A tryptophan on a helix of the aphid (Aphidomorpha) protein magnesium-dependent phosphatase 1-like marks one edge of the site studied here, which also offers tyrosines, aliphatic side chains and scattered charges. Its partner is a 63-residue minibinder. Every structure and every change in binding described here is computed, not measured in the laboratory.

Target: MEVLPKLIVFDLDLTLWPFRTDHCQRPFKLVSFGRIKDNDGNEYELYPEVLDILSELKKKNYTLAIASRIEDISTAYLLLIYFNISDFFKFKEIYPGSKIIHFKWLNLKSHIPYSQMIFFDDDKRNIHTVAKLGVHSYHLKDNKGISLENVRQIFNYNIIN

Starting binder: MSEIANVMTDEEVESTAEHLSESLDPKDRIKALESLLEVDGISPKLRKELKRMLKKAKKELKK

Computed backbone of the complex, before any changes:
């Protein structure tokens, strides 16, 4: 039976932005709108389509959440603010450990069953772990992050028309 | 105020600490608690509670 998703969950590193937060030298600083710099002088932006994706999903009234294993939790929150995406996410589960815990809390706080959740992550191990809960899990290949193509392919299938 | 005064509210810090307390791996709890203790502007009571949780997790790791 086809089930319409109600919660869309994103990883952070290599899903929304093209770097691993815990591998960068902090502090991060804002360079200009949508552009940050780490302490080594490396500059970063979100993957190009992220803002369009988040905006489109919010316009369609999906609830959005984060499930991330980043260890430097305060830096992860800072980056969400610097990239101007923090307010898109109703739920933020950011701490190390198995993503089974992240999704348990997403289920408890949202009251949305696993079968109505979609999850995007670049790491196949996280995809494997979370899929066992019944979450519709999609592996982002080739370190290209989330794209409109990924999102529209899934929603075209789920909408049927 | 500074450019970003508080990156996490007390509520977000408390929630994060509660959720990670269910992790069976004390190494993960230690890393997370150390990061939360770096947050400026959390209340003194919450800071004390995080320190207590950190001490407990470090004890668990020694076993």

Each variant is built on, and compared with, the best design so far, called the reference. Mutated residues belong to the binder, and the residues they touch belong to the target unless stated otherwise.

M8P+E12R+L20V alters the methionine resting on I73 and Y77, a first-helix glutamate against Y77, and a loop leucine on Y95. The variant should bind far less tightly than the reference. No reliable pose emerges; proline and valine may cover these surfaces less well than the longer originals.

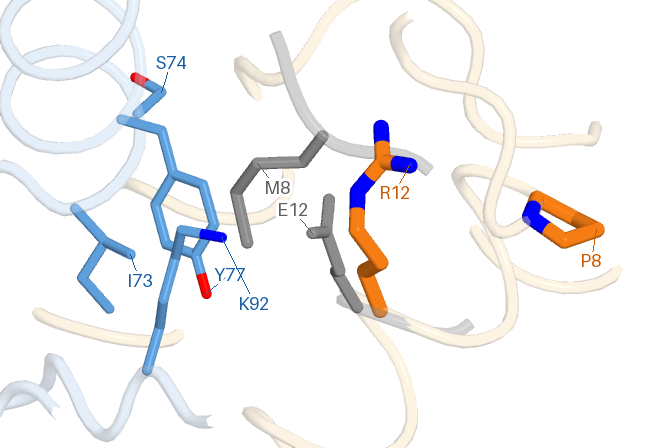
E12R and M8P overlaid on the reference pose near I73 and Y77, with old side chains gray, new ones orange and target residues blue. Throughout, dashed lines are the polar contacts of just the one model drawn; the text counts only contacts that most of the models share.

V13A+H19R+E49F changes two residues without steady contacts and the first-helix histidine that hydrogen-bonds to E93 and lies against Y95 and W105. Predicted affinity falls sharply. The binder cannot be placed with confidence, so the contacts cannot show which mutation is responsible.

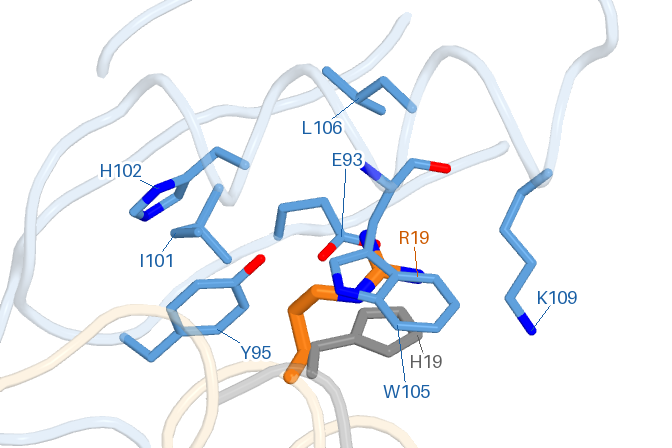
H19R overlaid on the reference pose near E93, Y95 and W105.

M8E+S15W+E22I replaces the methionine on I73 and Y77, a serine grazing K109, and a loop glutamate that pairs with K104 and leans on W105. This is a heavy loss for modelled binding. The arrangement is uncertain, but putting charge against I73 while removing a salt bridge could be costly.

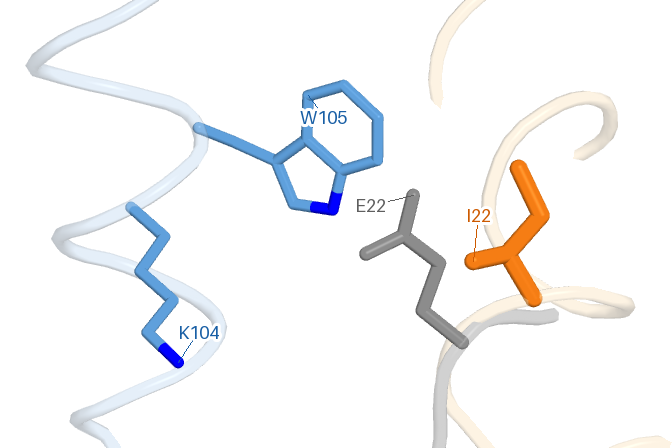
E22I beside K104 and W105.

M8F+A32V+E38F enlarges that methionine and two second-helix residues, the alanine against P96 and the glutamate paired with the target's R26. The binder appears much worse at binding in the model, which settles on no pose. Crowding and the loss of the ion pair are plausible causes.

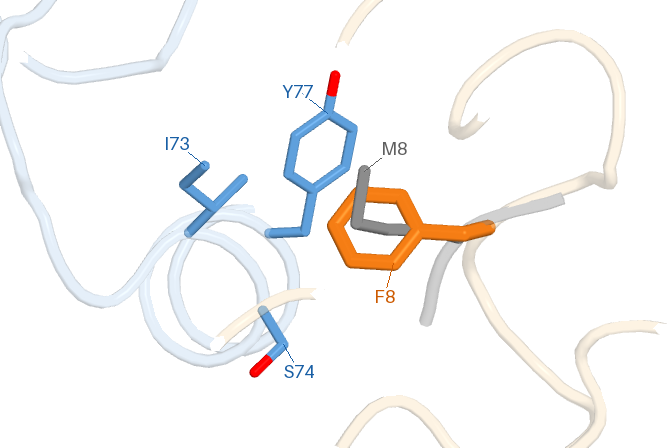
M8F overlaid on the reference pose near I73, S74 and Y77.

A5I+H19R+D28Q changes a loop alanine with no steady partner, the histidine at E93, Y95 and W105, and a second-helix aspartate against P96. The variant should bind more tightly, and it becomes the reference. I5 now covers L78 and Y82, R19 forms a salt bridge with E93 while keeping both aromatic contacts, and Q28 hydrogen-bonds to E71. These gains seem to outweigh R19's nearness to the positive K109 and the weaker packing of binder residues E12 and L20, though none can be credited alone. The earlier loss with H19R therefore probably owes much to its companions.

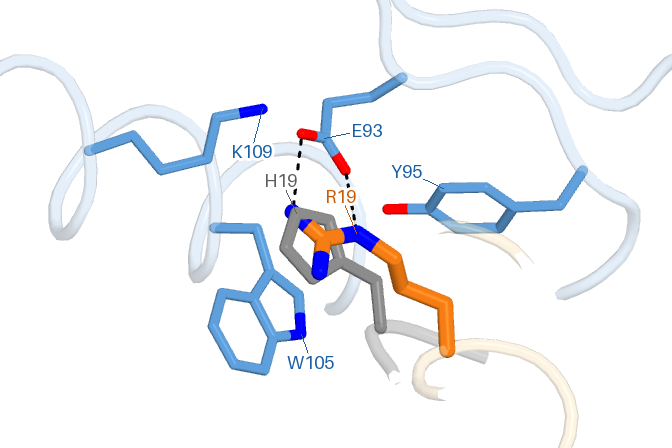
H19R among E93, Y95, W105 and K109.

R19E+K31R+A32L alters the arginine paired with E93, the second-helix lysine paired with E71, and the alanine on P96. Expected affinity drops steeply, and no dependable pose remains. Glutamate would likely repel E93, and leucine may not fit where alanine does.

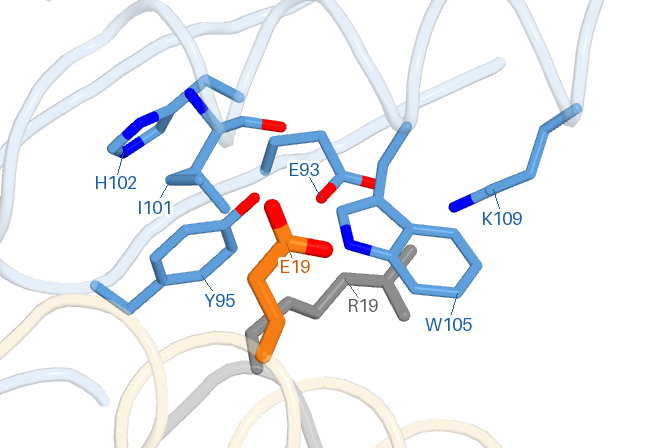
R19E overlaid on the reference pose near E93, Y95 and W105.

E12D+T16S+A32L shortens a glutamate now only brushing Y77 and K92, trims the first-helix threonine on I73 and Y95, and enlarges the alanine on P96. It counts as a major setback for predicted binding. With the placement unresolved, the missing threonine methyl and crowding at P96 are only suspects.

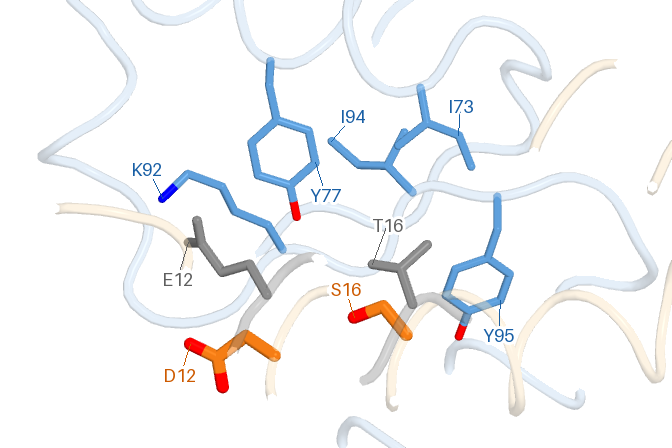
T16S and E12D overlaid on the reference pose near I73, Y77 and Y95.

T16F+E22V+S35Y replaces that threonine, the glutamate now hydrogen-bonded to W105, and a second-helix serine that hydrogen-bonds to D72, S74 and the backbone of I73. In the model, binding looks far poorer. No convincing complex forms, perhaps because tyrosine cannot put its hydroxyl where serine's sits, close to the target's main chain.

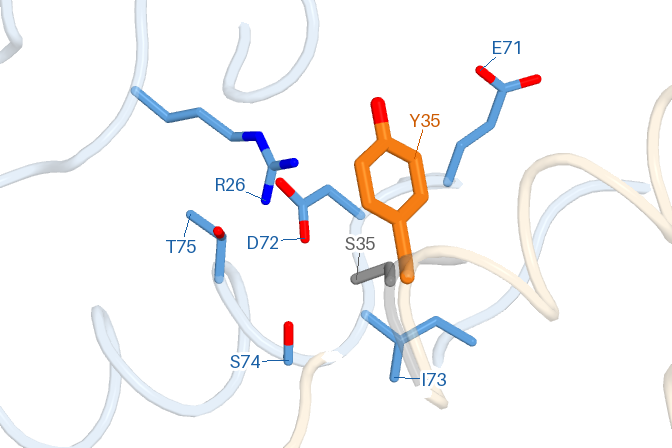
S35Y beside D72, I73 and S74.

S23A+Q28E+E49R changes two residues lacking steady contacts and the glutamine that touches P96 and hydrogen-bonds to E71. The variant should bind much more weakly. Its pose is undetermined, but a likely difficulty is that an amide donor becomes a carboxylate facing another carboxylate.

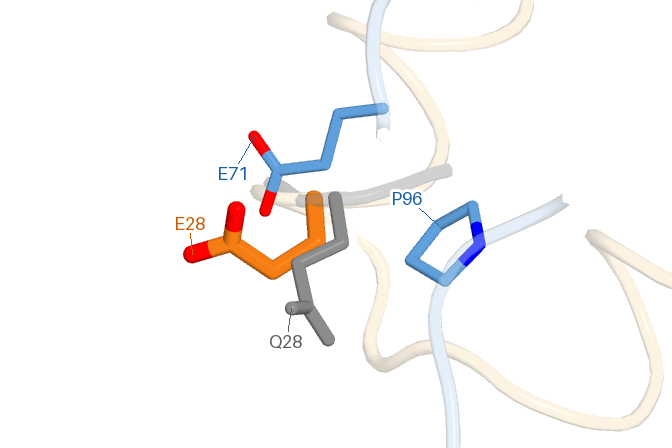
Q28E overlaid on the reference pose near E71 and P96.

I5F+M8S+Q28L alters the isoleucine on L78 and Y82, the methionine on I73 and Y77, and the glutamine at E71 and P96. Computed affinity declines greatly. F5 only grazes D87, S8 finds no steady partner, and L28 just brushes P96. The binder's V7 also leaves L78 and I81, suggesting that the N-terminal loop loses its hydrophobic footing, with too little compensation elsewhere.

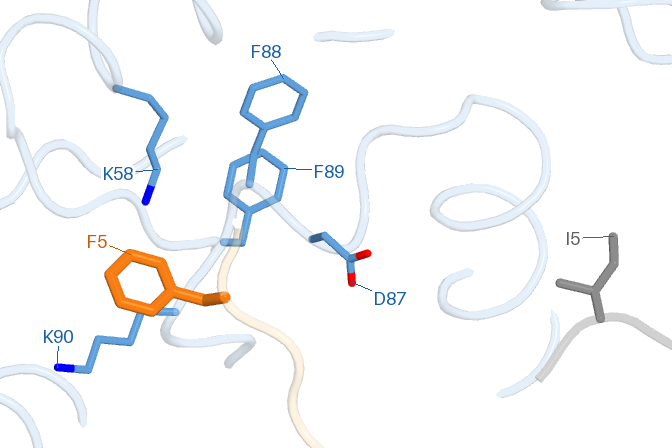
I5F near D87, F88 and F89, with the old binder overlaid on the new pose.

M8Q+R19L+L24N changes the same methionine, the arginine at E93, and a loop leucine on P96. The set is a large step back for modelled binding. The binder shifts: Q8 hydrogen-bonds to the backbone of F89 and K90, N24 disengages, and the binder's I5 and V7 leave L78. L19 lies against Y95, I101 and W105, but that packing apparently cannot offset the lost salt bridge and loop contacts.

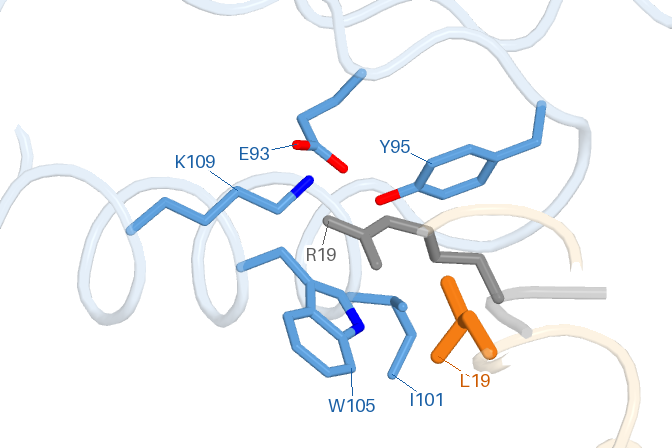
R19L among E93, Y95, I101 and W105.

I5L+L36V+E38D makes conservative changes to the isoleucine on L78 and Y82, the second-helix leucine on I73, and the glutamate paired with the target's R26. The model leaves the binder much worse at binding. The pose moves and none of the new side chains holds a steady contact, suggesting that reach and shape matter as well as chemical class.

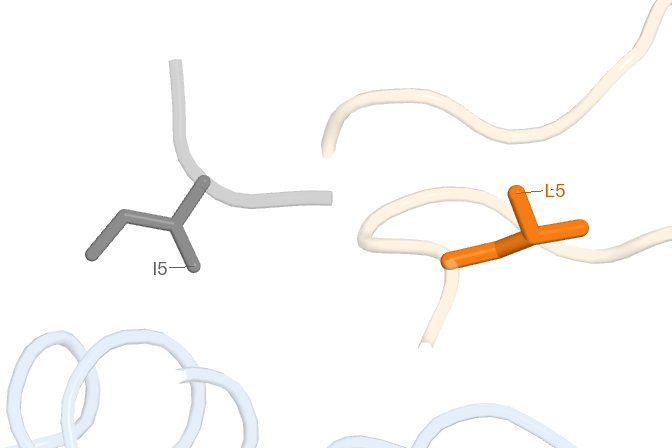
I5L, with the old binder overlaid on the new pose and no target residue close enough to draw.

R19E+L20G+Q28F replaces the arginine at E93, a leucine now skimming Y95 and P96, and the glutamine at E71. The variant should hold the target far less tightly. No trustworthy pose appears, consistent with losing the polar partners of both target glutamates.

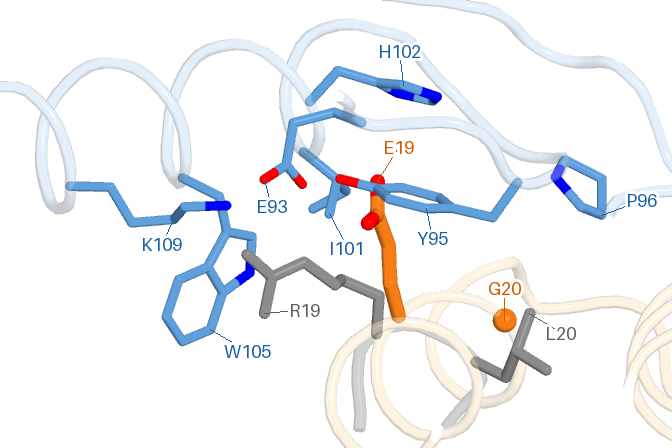
R19E and L20G overlaid on the reference pose near E93, Y95 and P96.

E22L+L24V+L36F alters the glutamate bonded to W105 and the leucines on P96 and I73. Predicted affinity suffers badly. V24 and F36 keep their partners, but L22 hardly reaches W105, and the binder's A32 and S35 lose their packing on P96 and D72. The bulkier F36 may be prying the second helix away.

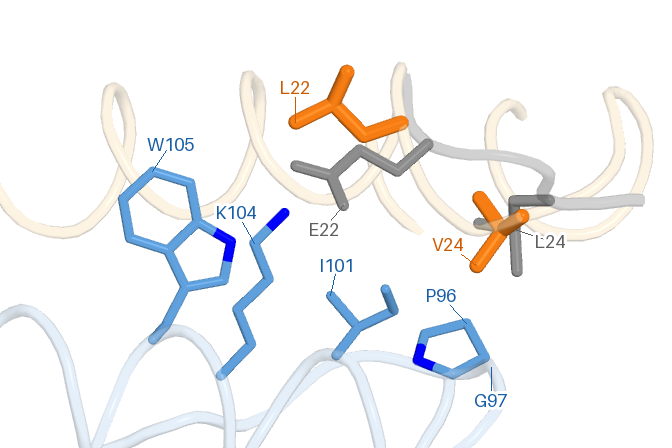
E22L and L24V near P96, K104 and W105.

E22D+D25T+E34K shortens the glutamate bonded to W105 and changes a loop aspartate and a second-helix glutamate, neither with a steady contact. This is a gain for predicted binding, and the variant becomes the reference. None of the new residues steadily touches the target. The binder's R19 adds packing on E93, while its K31 loses the salt bridge to E71 and its Q28 leaves P96. These contacts do not explain the gain, though a less negative binder might suit the nearby acidic residues.

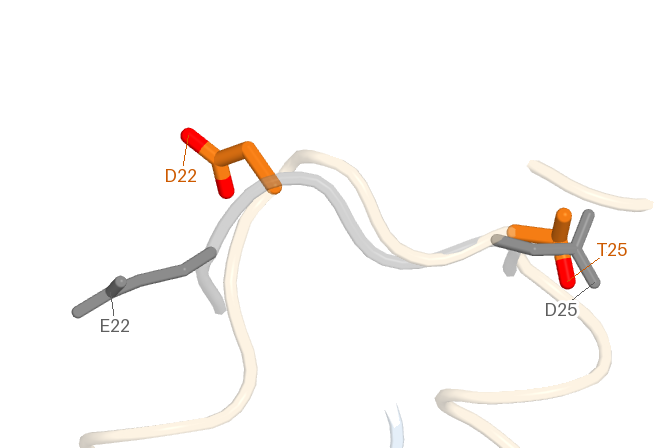
E22D and D25T, with the old binder overlaid on the new pose and no target residue close enough to draw.

V7W+L20Y+Q28Y puts aromatic rings in place of the loop valine on Y77, L78 and I81, the leucine now on P96, and the glutamine at E71. Modelled binding appears far weaker. The complex is left unresolved, possibly because the interface cannot absorb so much bulk at once.

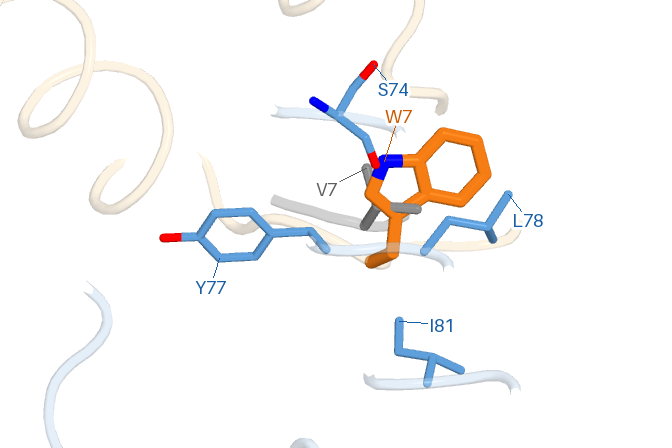
V7W beside Y77, L78 and I81.

E12W+T16M+R19L changes the glutamate grazing Y77, the threonine on I73 and Y95, and the arginine spanning E93, Y95 and W105. The variant should bind much less tightly. There is no firm pose to inspect, but leucine would leave E93 without its countercharge.

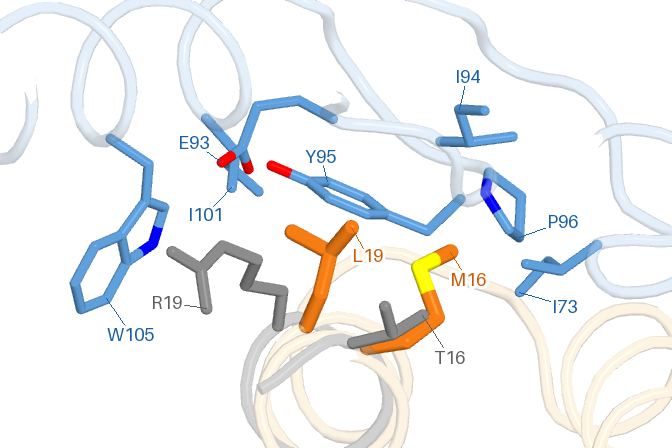
R19L and T16M overlaid on the reference pose near I73, E93, Y95 and W105.

V7Y+E18G+S21N alters the valine on Y77, L78 and I81 and two residues without steady contacts. Expected affinity stays about the same, and the reference is kept. Y7 retains Y77 and L78 and trades I81 for S74, while the binder's K31 regains its salt bridge to E71 and its Q28 loses the hydrogen bond there. The exchanges seem to balance.

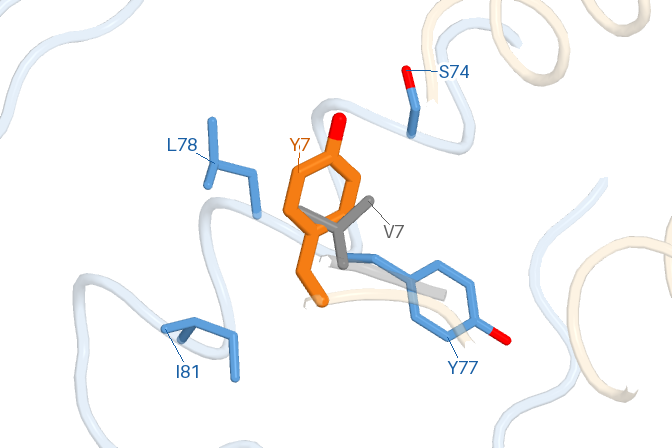
V7Y beside S74, Y77, L78 and I81.

The best design thus carries A5I+H19R+D28Q and E22D+D25T+E34K. It is predicted to bind better than the starting binder, with a confidently modelled interface.

Final binder: MSEIINVMTDEEVESTAERLSDSLTPKQRIKALKSLLEVDGISPKLRKELKRMLKKAKKELKK

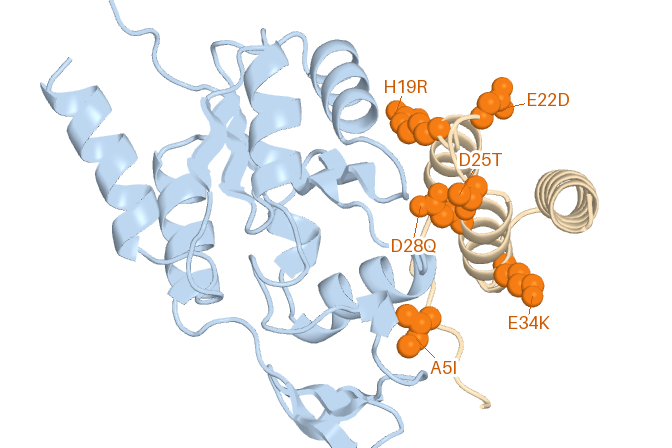
The final complex, with the target pale blue, the binder pale orange and side chains that differ from the start as orange spheres.

The predictions favor a binder that covers the target's I73, Y77, L78, I81 and Y82 with well-fitted hydrophobic side chains: isoleucine at binder position 5, valine or tyrosine at 7, methionine at 8 and leucine at 36. Threonine at 16 spans I73 and Y95, while leucines at 20 and 24 and a small alanine at 32 surround P96. Among the polar positions, they favor arginine at 19 to pair with E93 and lie against Y95 and W105, glutamine at 28 for E71, and serine at 35 for D72 and S74. Lysine at 31 and glutamate at 38 pair with the target's D22 and R26, respectively.

Because the mutations come in sets, the warnings describe patterns rather than single causes. Predicted binding falls in every variant that replaces M8, enlarges A32, swaps T16, S35, L36 or E38, or puts an acidic or hydrophobic residue at 19, 28 or both. It also falls whenever position 22 turns hydrophobic. The models favor keeping these close fits and charge pairs over adding bulk.